# Designing a minibinder against a Leptospira anti-sigma factor antagonist

The target was an anti-sigma factor antagonist from Leptospira, possibly one domain of the full protein.

Target sequence: MKIIVNESDLTYEGLSDFHRKITELIDKTEIDLLLDFHKISMTLDSSTIGELMKFHSLMKAKHLTLRLINVNKLTRTVFRLNKLDSILAFEDSIPS

Its site combined a stretch running from a loop into a helix, including Asp45, Ser46, Ser47, Ile49 and Gly50, with a largely hydrophobic patch of Leu74, Val78 and Leu81 beside Asn82. The binder, 63 residues long, faced it with its first and third helices.

Starting binder: NPKEAARAFRIPFIKNLFSYLKEEGAASEGLTSFYNEVIFGNAPDEAVIELERKVLETLRKHL

A model of the two together, with the target as the first chain:
């Protein structure tokens, strides 16, 4: 199941609605959830990363994987500096 | 408490990024002063959020 992330989802005011939307999908899904960040040019902040860690844990509890694609280089560096790159599954986009 | 959990994660996140910038020589005197004020003071959440924004912006420019 692929979800395209919009920058409005990651604002301070939008993050609560994003949390609700994704957790409802996680509750219902029987397959891996793929979050696509191709529209995101900004660096993900601690609030967004904290939400991704919560989503990861919920998926893992169901023996499923939260997959992150098209995450920009700066954000991947931020994850590495916080030792989170071994926890979250990052995937490179492959052109079809 | 959601607010306390969010702040508890945000502070270590900021510390890790600032530590890297300091090691790289990219932490200005102004950023360092703001960091110390927020981290060692009883700063409100707005100030912590602003510090994070400044640290992330500095990191973006450095990389």
């Amino acid at each position: 199941m692929k979800i395209i992330v919009n920058e409005s989802d990651l604002t301070y005011e939008g993050l609560s609605d994003f949390h609700r939307k994704i957790t409802e999908l996680i509750d219902k899904t029987e397959i891996d959830l793929l979050l696509d960040f191709h529209k995101i040019s900004m660096t993900l902040d601690s609030s967004t990363i904290g939400e991704l860690m919560k989503f990861h844990s919920l998926m893992k509890a169901k023996h499923l994987t939260l997959r992150l694609i098209n995450v920009n280089k700066l954000t991947r560096t931020v994850f590495r500096l916080n030792k989170l790159d071994s926890i979250l599954a990052f995937e490179d986009s492959i052109p079809s | 408490n959601p607010k306390e959990a969010a702040r508890a994660f945000r502070i270590p996140f900021i510390k890790n990024l600032f530590s890297y910038l300091k090691e790289e020589g990219a932490a200005s005197e102004g950023l360092t002063s703001f960091y110390n004020e927020v981290i060692f003071g009883n700063a409100p959440d707005e100030a912590v959020i602003e510090l994070e924004r400044k640290v992330l912006e500095t990191l973006r420019k450095h990389l």

All structures and binding effects described here were computed, not measured. Each step was compared with the baseline, the best design up to that point.

## Step 1: Phe13→Ile

The binder's Phe13, in helix 1, lay against target Asp45, Ser46, Ile49, Val78 and Asn82. Swapping in Ile left predicted binding about level with the baseline, which stayed. Ile kept target Ser46, Ile49 and Asn82, while binder Ala5 reached target Gly50. An aromatic ring was apparently dispensable here.

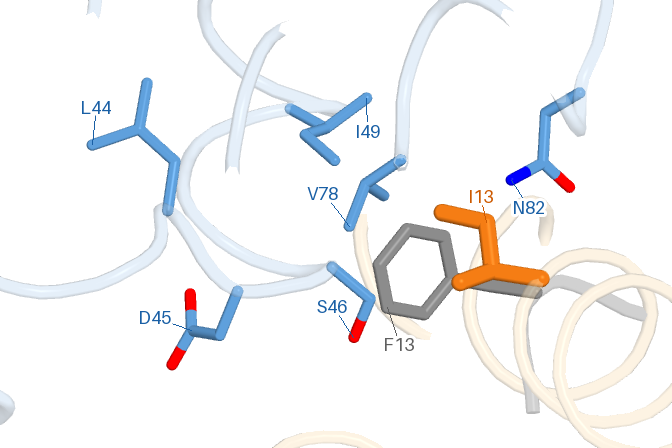
Phe13→Ile near target Ser46, Ile49, Val78 and Asn82, with the old side chain gray, the new one orange and target residues blue. Only one of the repeated predictions is pictured each time, with dashes for its possible hydrogen bonds; the description keeps to bonds found in a majority of the models.

## Step 2: Glu52→Lys + Leu63→Phe

The binder's Glu52, in helix 3, hydrogen-bonded to the side chain and backbone of target Ser46, despite the like charge of target Asp45 nearby. Its terminal Leu63 touched target Leu74 and Thr77. With both mutations, the predicted grip was far worse, and no reliable pose emerged. Lys cannot accept hydrogen bonds as Glu does, a plausible cause, though Phe63 may have contributed.

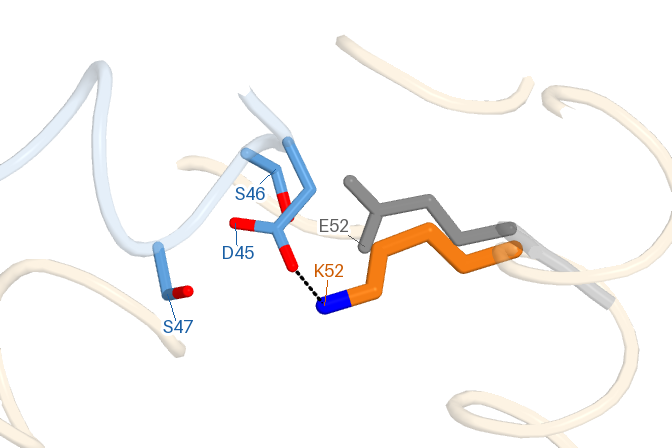
Glu52→Lys beside target Asp45, Ser46 and Ser47.

## Step 3: Glu52→Asp

This mutation kept the charge but shortened the side chain bonded to target Ser46. The computed consequence for complex formation was a loss, and the binder could not be placed with confidence. Charge alone seemed insufficient; the carboxylate probably needed the reach of Glu.

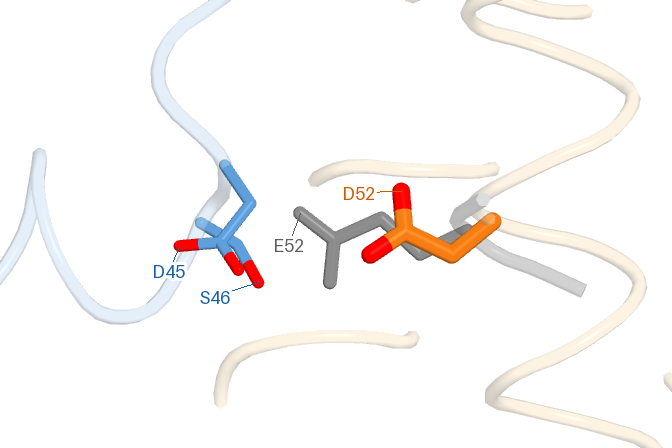
Glu52→Asp beside target Asp45 and Ser46.

## Step 4: Phe13→Arg + Leu17→Met

The binder's Phe13 and Leu17 both touched target Val78, and Leu17 also met target Leu81. With Arg and Met in place, the binder was predicted to underperform the baseline. Its pose was uncertain. Burying a charge near target Ile49 and Val78 may have been costly, but the effect of Met could not be separated.

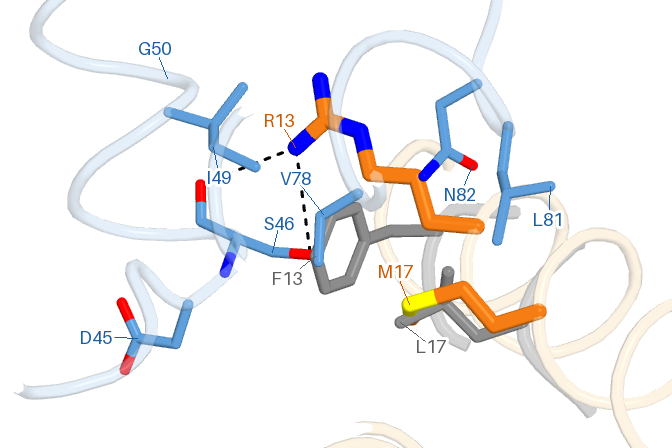
Phe13→Arg + Leu17→Met near target Asp45, Ile49, Val78 and Leu81.

## Step 5: Phe13→Tyr + Leu59→Asp

These mutations added a hydroxyl to the ring beside target Ile49 and Val78 and replaced a helix 3 leucine resting on target Leu74. The binder ended up weaker in the prediction, without a dependable pose. Both put polar groups against hydrophobic surface, so either could have been responsible.

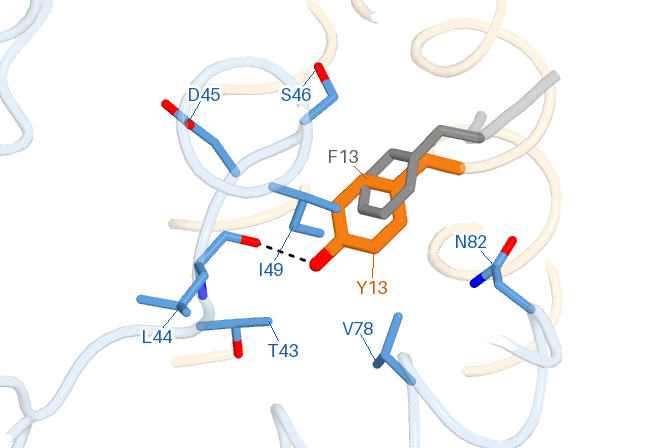
Phe13→Tyr near target Asp45, Ser46, Ile49 and Val78.

## Step 6: Leu63→Ile

The binder's Leu63 sat in the terminal loop against target Leu74 and Thr77. With Ile, the modelled grip was about the same, and the baseline stayed. Both contacts persisted, suggesting that branching mattered little at the chain's end.

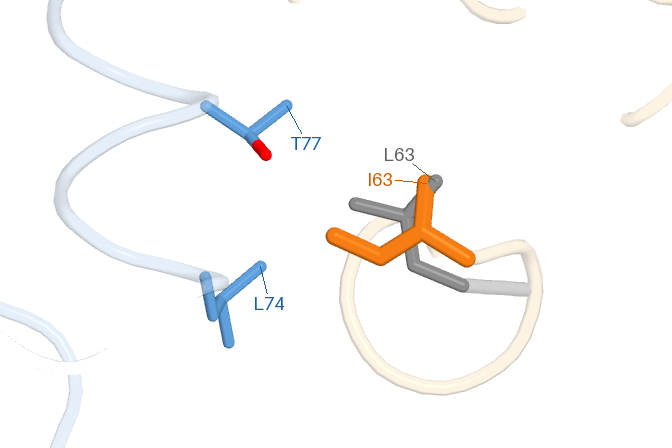
Leu63→Ile beside target Leu74 and Thr77.

## Step 7: Pro12→Ser

The binder's Pro12, within helix 1, only grazed target Asn82. The predicted effect of Ser on complex formation was a large gain, and this design became the baseline. Ser also just brushed target Asn82, so contacts did not explain the result. Proline lacks the backbone NH that helical hydrogen bonding uses, and removing it may have steadied this interface helix.

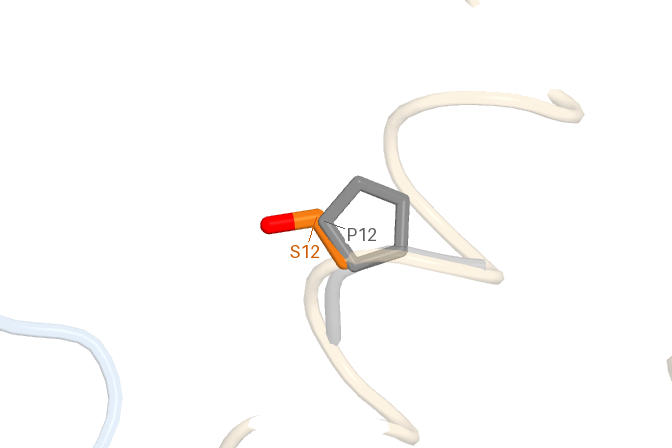
Pro12→Ser, with no target residue close enough to be drawn.

## Step 8: Leu17→Ile

The binder's Leu17 rested on target Val78 and Leu81. With Ile in place, predicted binding roughly matched the baseline, and Leu was kept. Ile held target Val78 but lost Leu81, perhaps tolerable because binder Tyr20 also covered that residue.

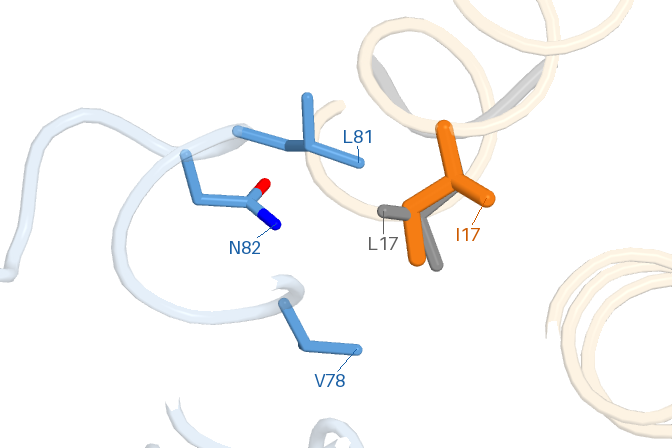
Leu17→Ile near target Val78, Leu81 and Asn82.

## Step 9: Phe13→His

The binder's Phe13 spanned the site from target Asp45 to Asn82. Swapping in His gave a much weaker predicted binder. His kept target Ser46, Ile49 and Val78 but lost Asp45 and Asn82. Binder Asn16 also stopped packing against target Asn82, although binder Glu52 and Leu56 gained contacts with target Asp45 and Thr43, respectively. Since the smaller Ile had been tolerated, polarity was a likelier problem than size.

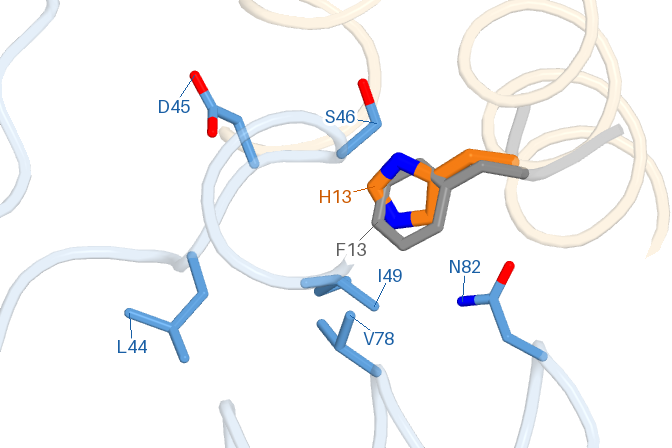
Phe13→His near target Ser46, Ile49, Val78 and Asn82.

## Step 10: Leu17→Phe + Tyr20→Trp

The binder's Leu17 and Tyr20 shared target Leu81, with Leu17 also touching target Val78. With both enlarged, the computed grip was far worse, and no convincing pose was found. The larger rings may have crowded this patch, separately or together.

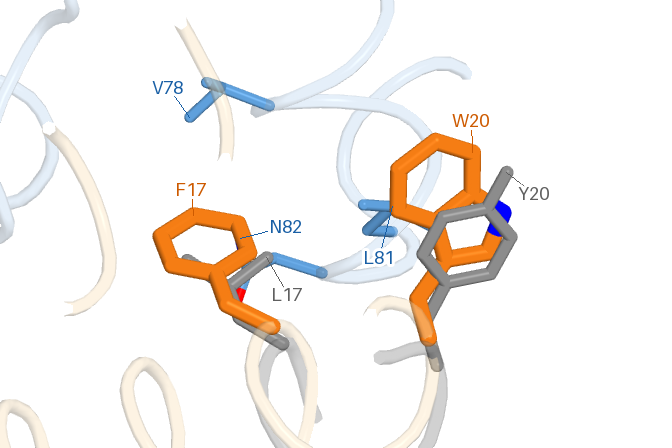
Leu17→Phe + Tyr20→Trp near target Val78, Leu81 and Asn82.

## Step 11: Arg10→Tyr + Phe13→Tyr

The binder's Arg10, in helix 1, hydrogen-bonded to target Ser46 and Ser47, while Phe13 also lay against Ser46. The predicted consequence was a large loss, with the pose unresolved. Tyr10 probably could not reproduce the bonds of Arg, but Tyr13 had appeared in a setback before and was equally suspect.

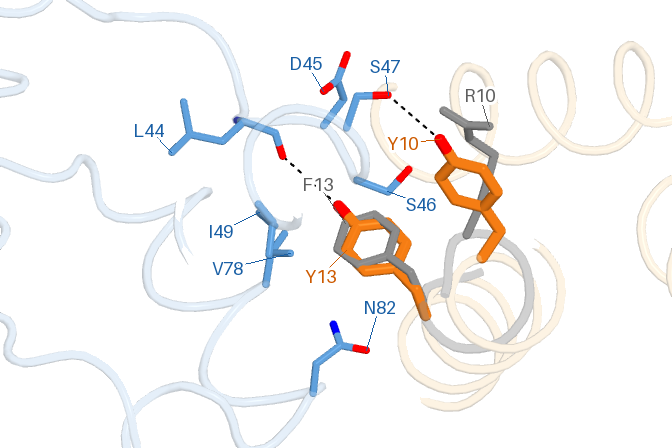
Arg10→Tyr + Phe13→Tyr near target Ser46, Ser47, Ile49 and Val78.

## Step 12: Ser12→Pro + Leu63→Trp

The binder's Ser12 skimmed target Asn82, and Leu63 touched target Leu74 and Thr77. With Pro and Trp in place, the binder was predicted to fall short of the baseline. Trp kept those contacts and added target Lys73. Binder Pro2 and Ala6 reached target His19 and Ser47, respectively, while binder Leu59 lost target Leu81. Given step 7, the restored proline probably outweighed anything the added contacts offered.

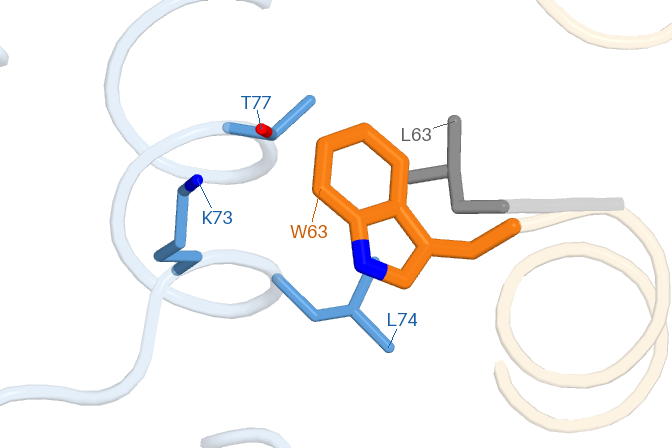
Leu63→Trp beside target Lys73, Leu74 and Thr77.

## Step 13: Asn1→Ser + Phe13→Val

The binder's Asn1 had no lasting target contact, whereas Phe13 reached across the site. Swapping in Ser and Val produced a stronger predicted binder, and both were carried forward. Ser1 made no stable contact either, and Val13 touched only target Ser46 and Asn82. A compact nonpolar side chain may have let the helix settle better, but the shrunken contacts did not explain the gain, and neither mutation was tested alone.

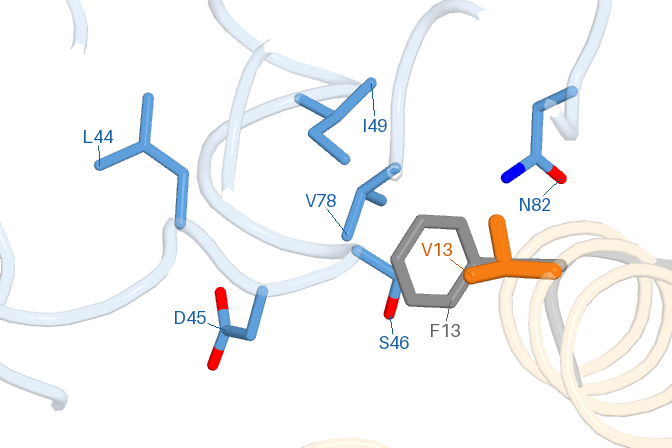
Phe13→Val near target Ser46, Ile49, Val78 and Asn82.

## Step 14: Phe9→Tyr + Arg10→Lys

The binder's Phe9, in helix 1, lay on target Ser46, Ile49 and Gly50, and Arg10 bonded to target Ser46 and Ser47. With Tyr and Lys, the modelled grip was far worse. Lys preserved the hydrogen bonds, while Tyr lost target Gly50. Glycine allows a ring to approach closely, and the hydroxyl may have spoiled that fit, though Lys was not cleared of blame.

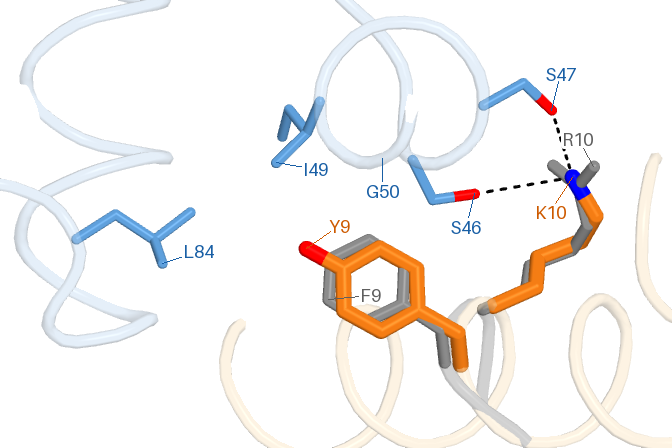
Phe9→Tyr + Arg10→Lys near target Ser46, Ser47, Ile49 and Gly50.

## Step 15: Phe40→Tyr + Leu63→Gln

The binder's Phe40, in helix 2, had no persistent target contact, while Leu63 met target Leu74 and Thr77. The computed effect on complex formation was a gain, and both mutations entered the baseline. Tyr40 still made no regular contact, and Gln63 kept only target Leu74. More polar side chains may have suited these peripheral positions, but the contacts gave no clear explanation and credited neither mutation.

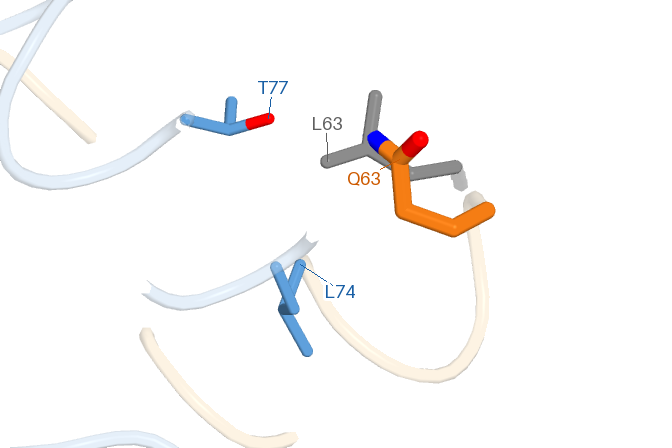
Leu63→Gln beside target Leu74 and Thr77.

## Step 16: Ser12→Val + Asn16→Asp

In helix 1, the binder's Ser12 barely met target Asn82, while Asn16 packed against it and formed a hydrogen bond. With Val and Asp in place, predicted binding fell far below the baseline. Val12 remained marginal, and Asp16 kept the packing but lost the bond. Asp lacks the amide donor of Asn, a likely cause, although β-branched Val might also have strained the helix.

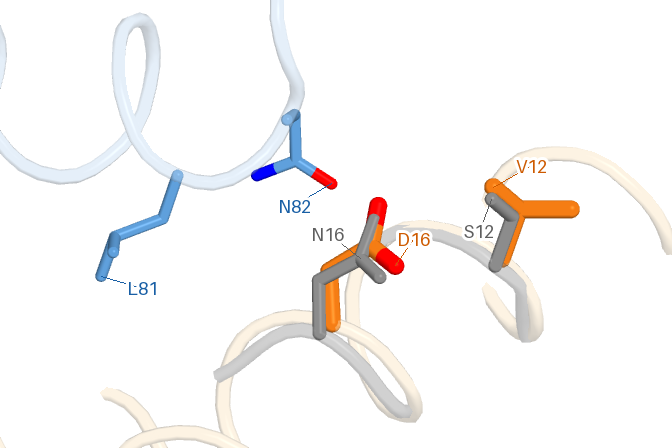
Ser12→Val + Asn16→Asp near target Leu81 and Asn82.

## Step 17: Asn16→Tyr + Leu17→Ile

The binder's Asn16 bonded to target Asn82, and Leu17 lay on target Val78 and Leu81. Swapping in Tyr and Ile left a far weaker predicted binder with no trustworthy pose. Ile17 alone had been neutral on an earlier baseline, so replacing the small amide with a bulky ring was the likelier cause.

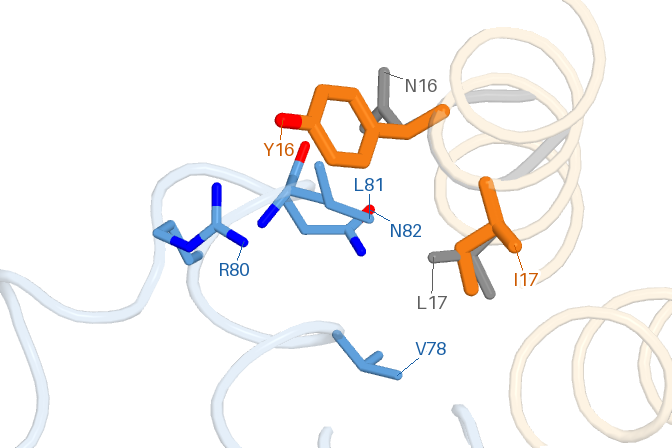
Asn16→Tyr + Leu17→Ile, laid onto the earlier design's pose, near target Val78, Arg80, Leu81 and Asn82.

## What the target wanted

The best design came from step 15 and carried Asn1→Ser + Pro12→Ser + Phe13→Val + Phe40→Tyr + Leu63→Gln. It was predicted to bind far better than the starting design, with a confidently modelled interface.

Final binder: SPKEAARAFRISVIKNLFSYLKEEGAASEGLTSFYNEVIYGNAPDEAVIELERKVLETLRKHQ

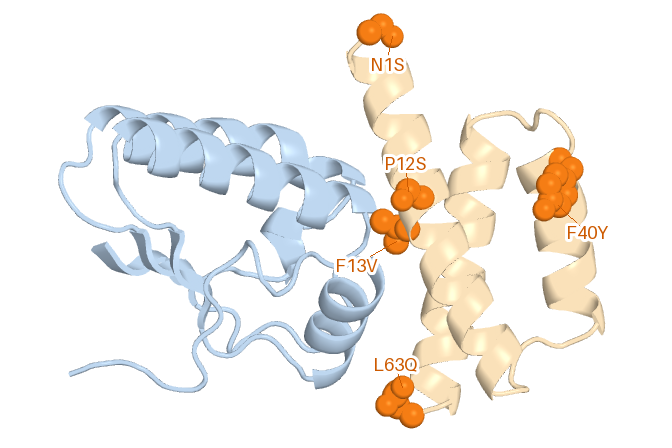
The final complex, with the target pale blue, the binder pale orange and side chains that differ from the start as orange spheres.

The predictions favored designs that kept the binder's polar anchors: Glu52 at full length for target Ser46, Arg10 for target Ser46 and Ser47, and Asn16 for target Asn82. Around them, binder Phe9 covered target Ile49 and Gly50, and Leu17 and Tyr20 covered the patch of target Val78 and Leu81. In helix 3, Leu56 met target Asp45, while Leu59 and Arg60 met target Leu74. Binder position 13 suited a nonpolar side chain, which could be as small as Val, and position 63 tolerated polar Gln.

The predictions argued against proline at binder position 12, Asp at 52 and His at 13. On the less certain evidence of paired mutations, they also disfavored Arg or Tyr at 13, Tyr at 9, Asp at 59, larger rings at 17 and 20, and replacing Arg10 or Asn16.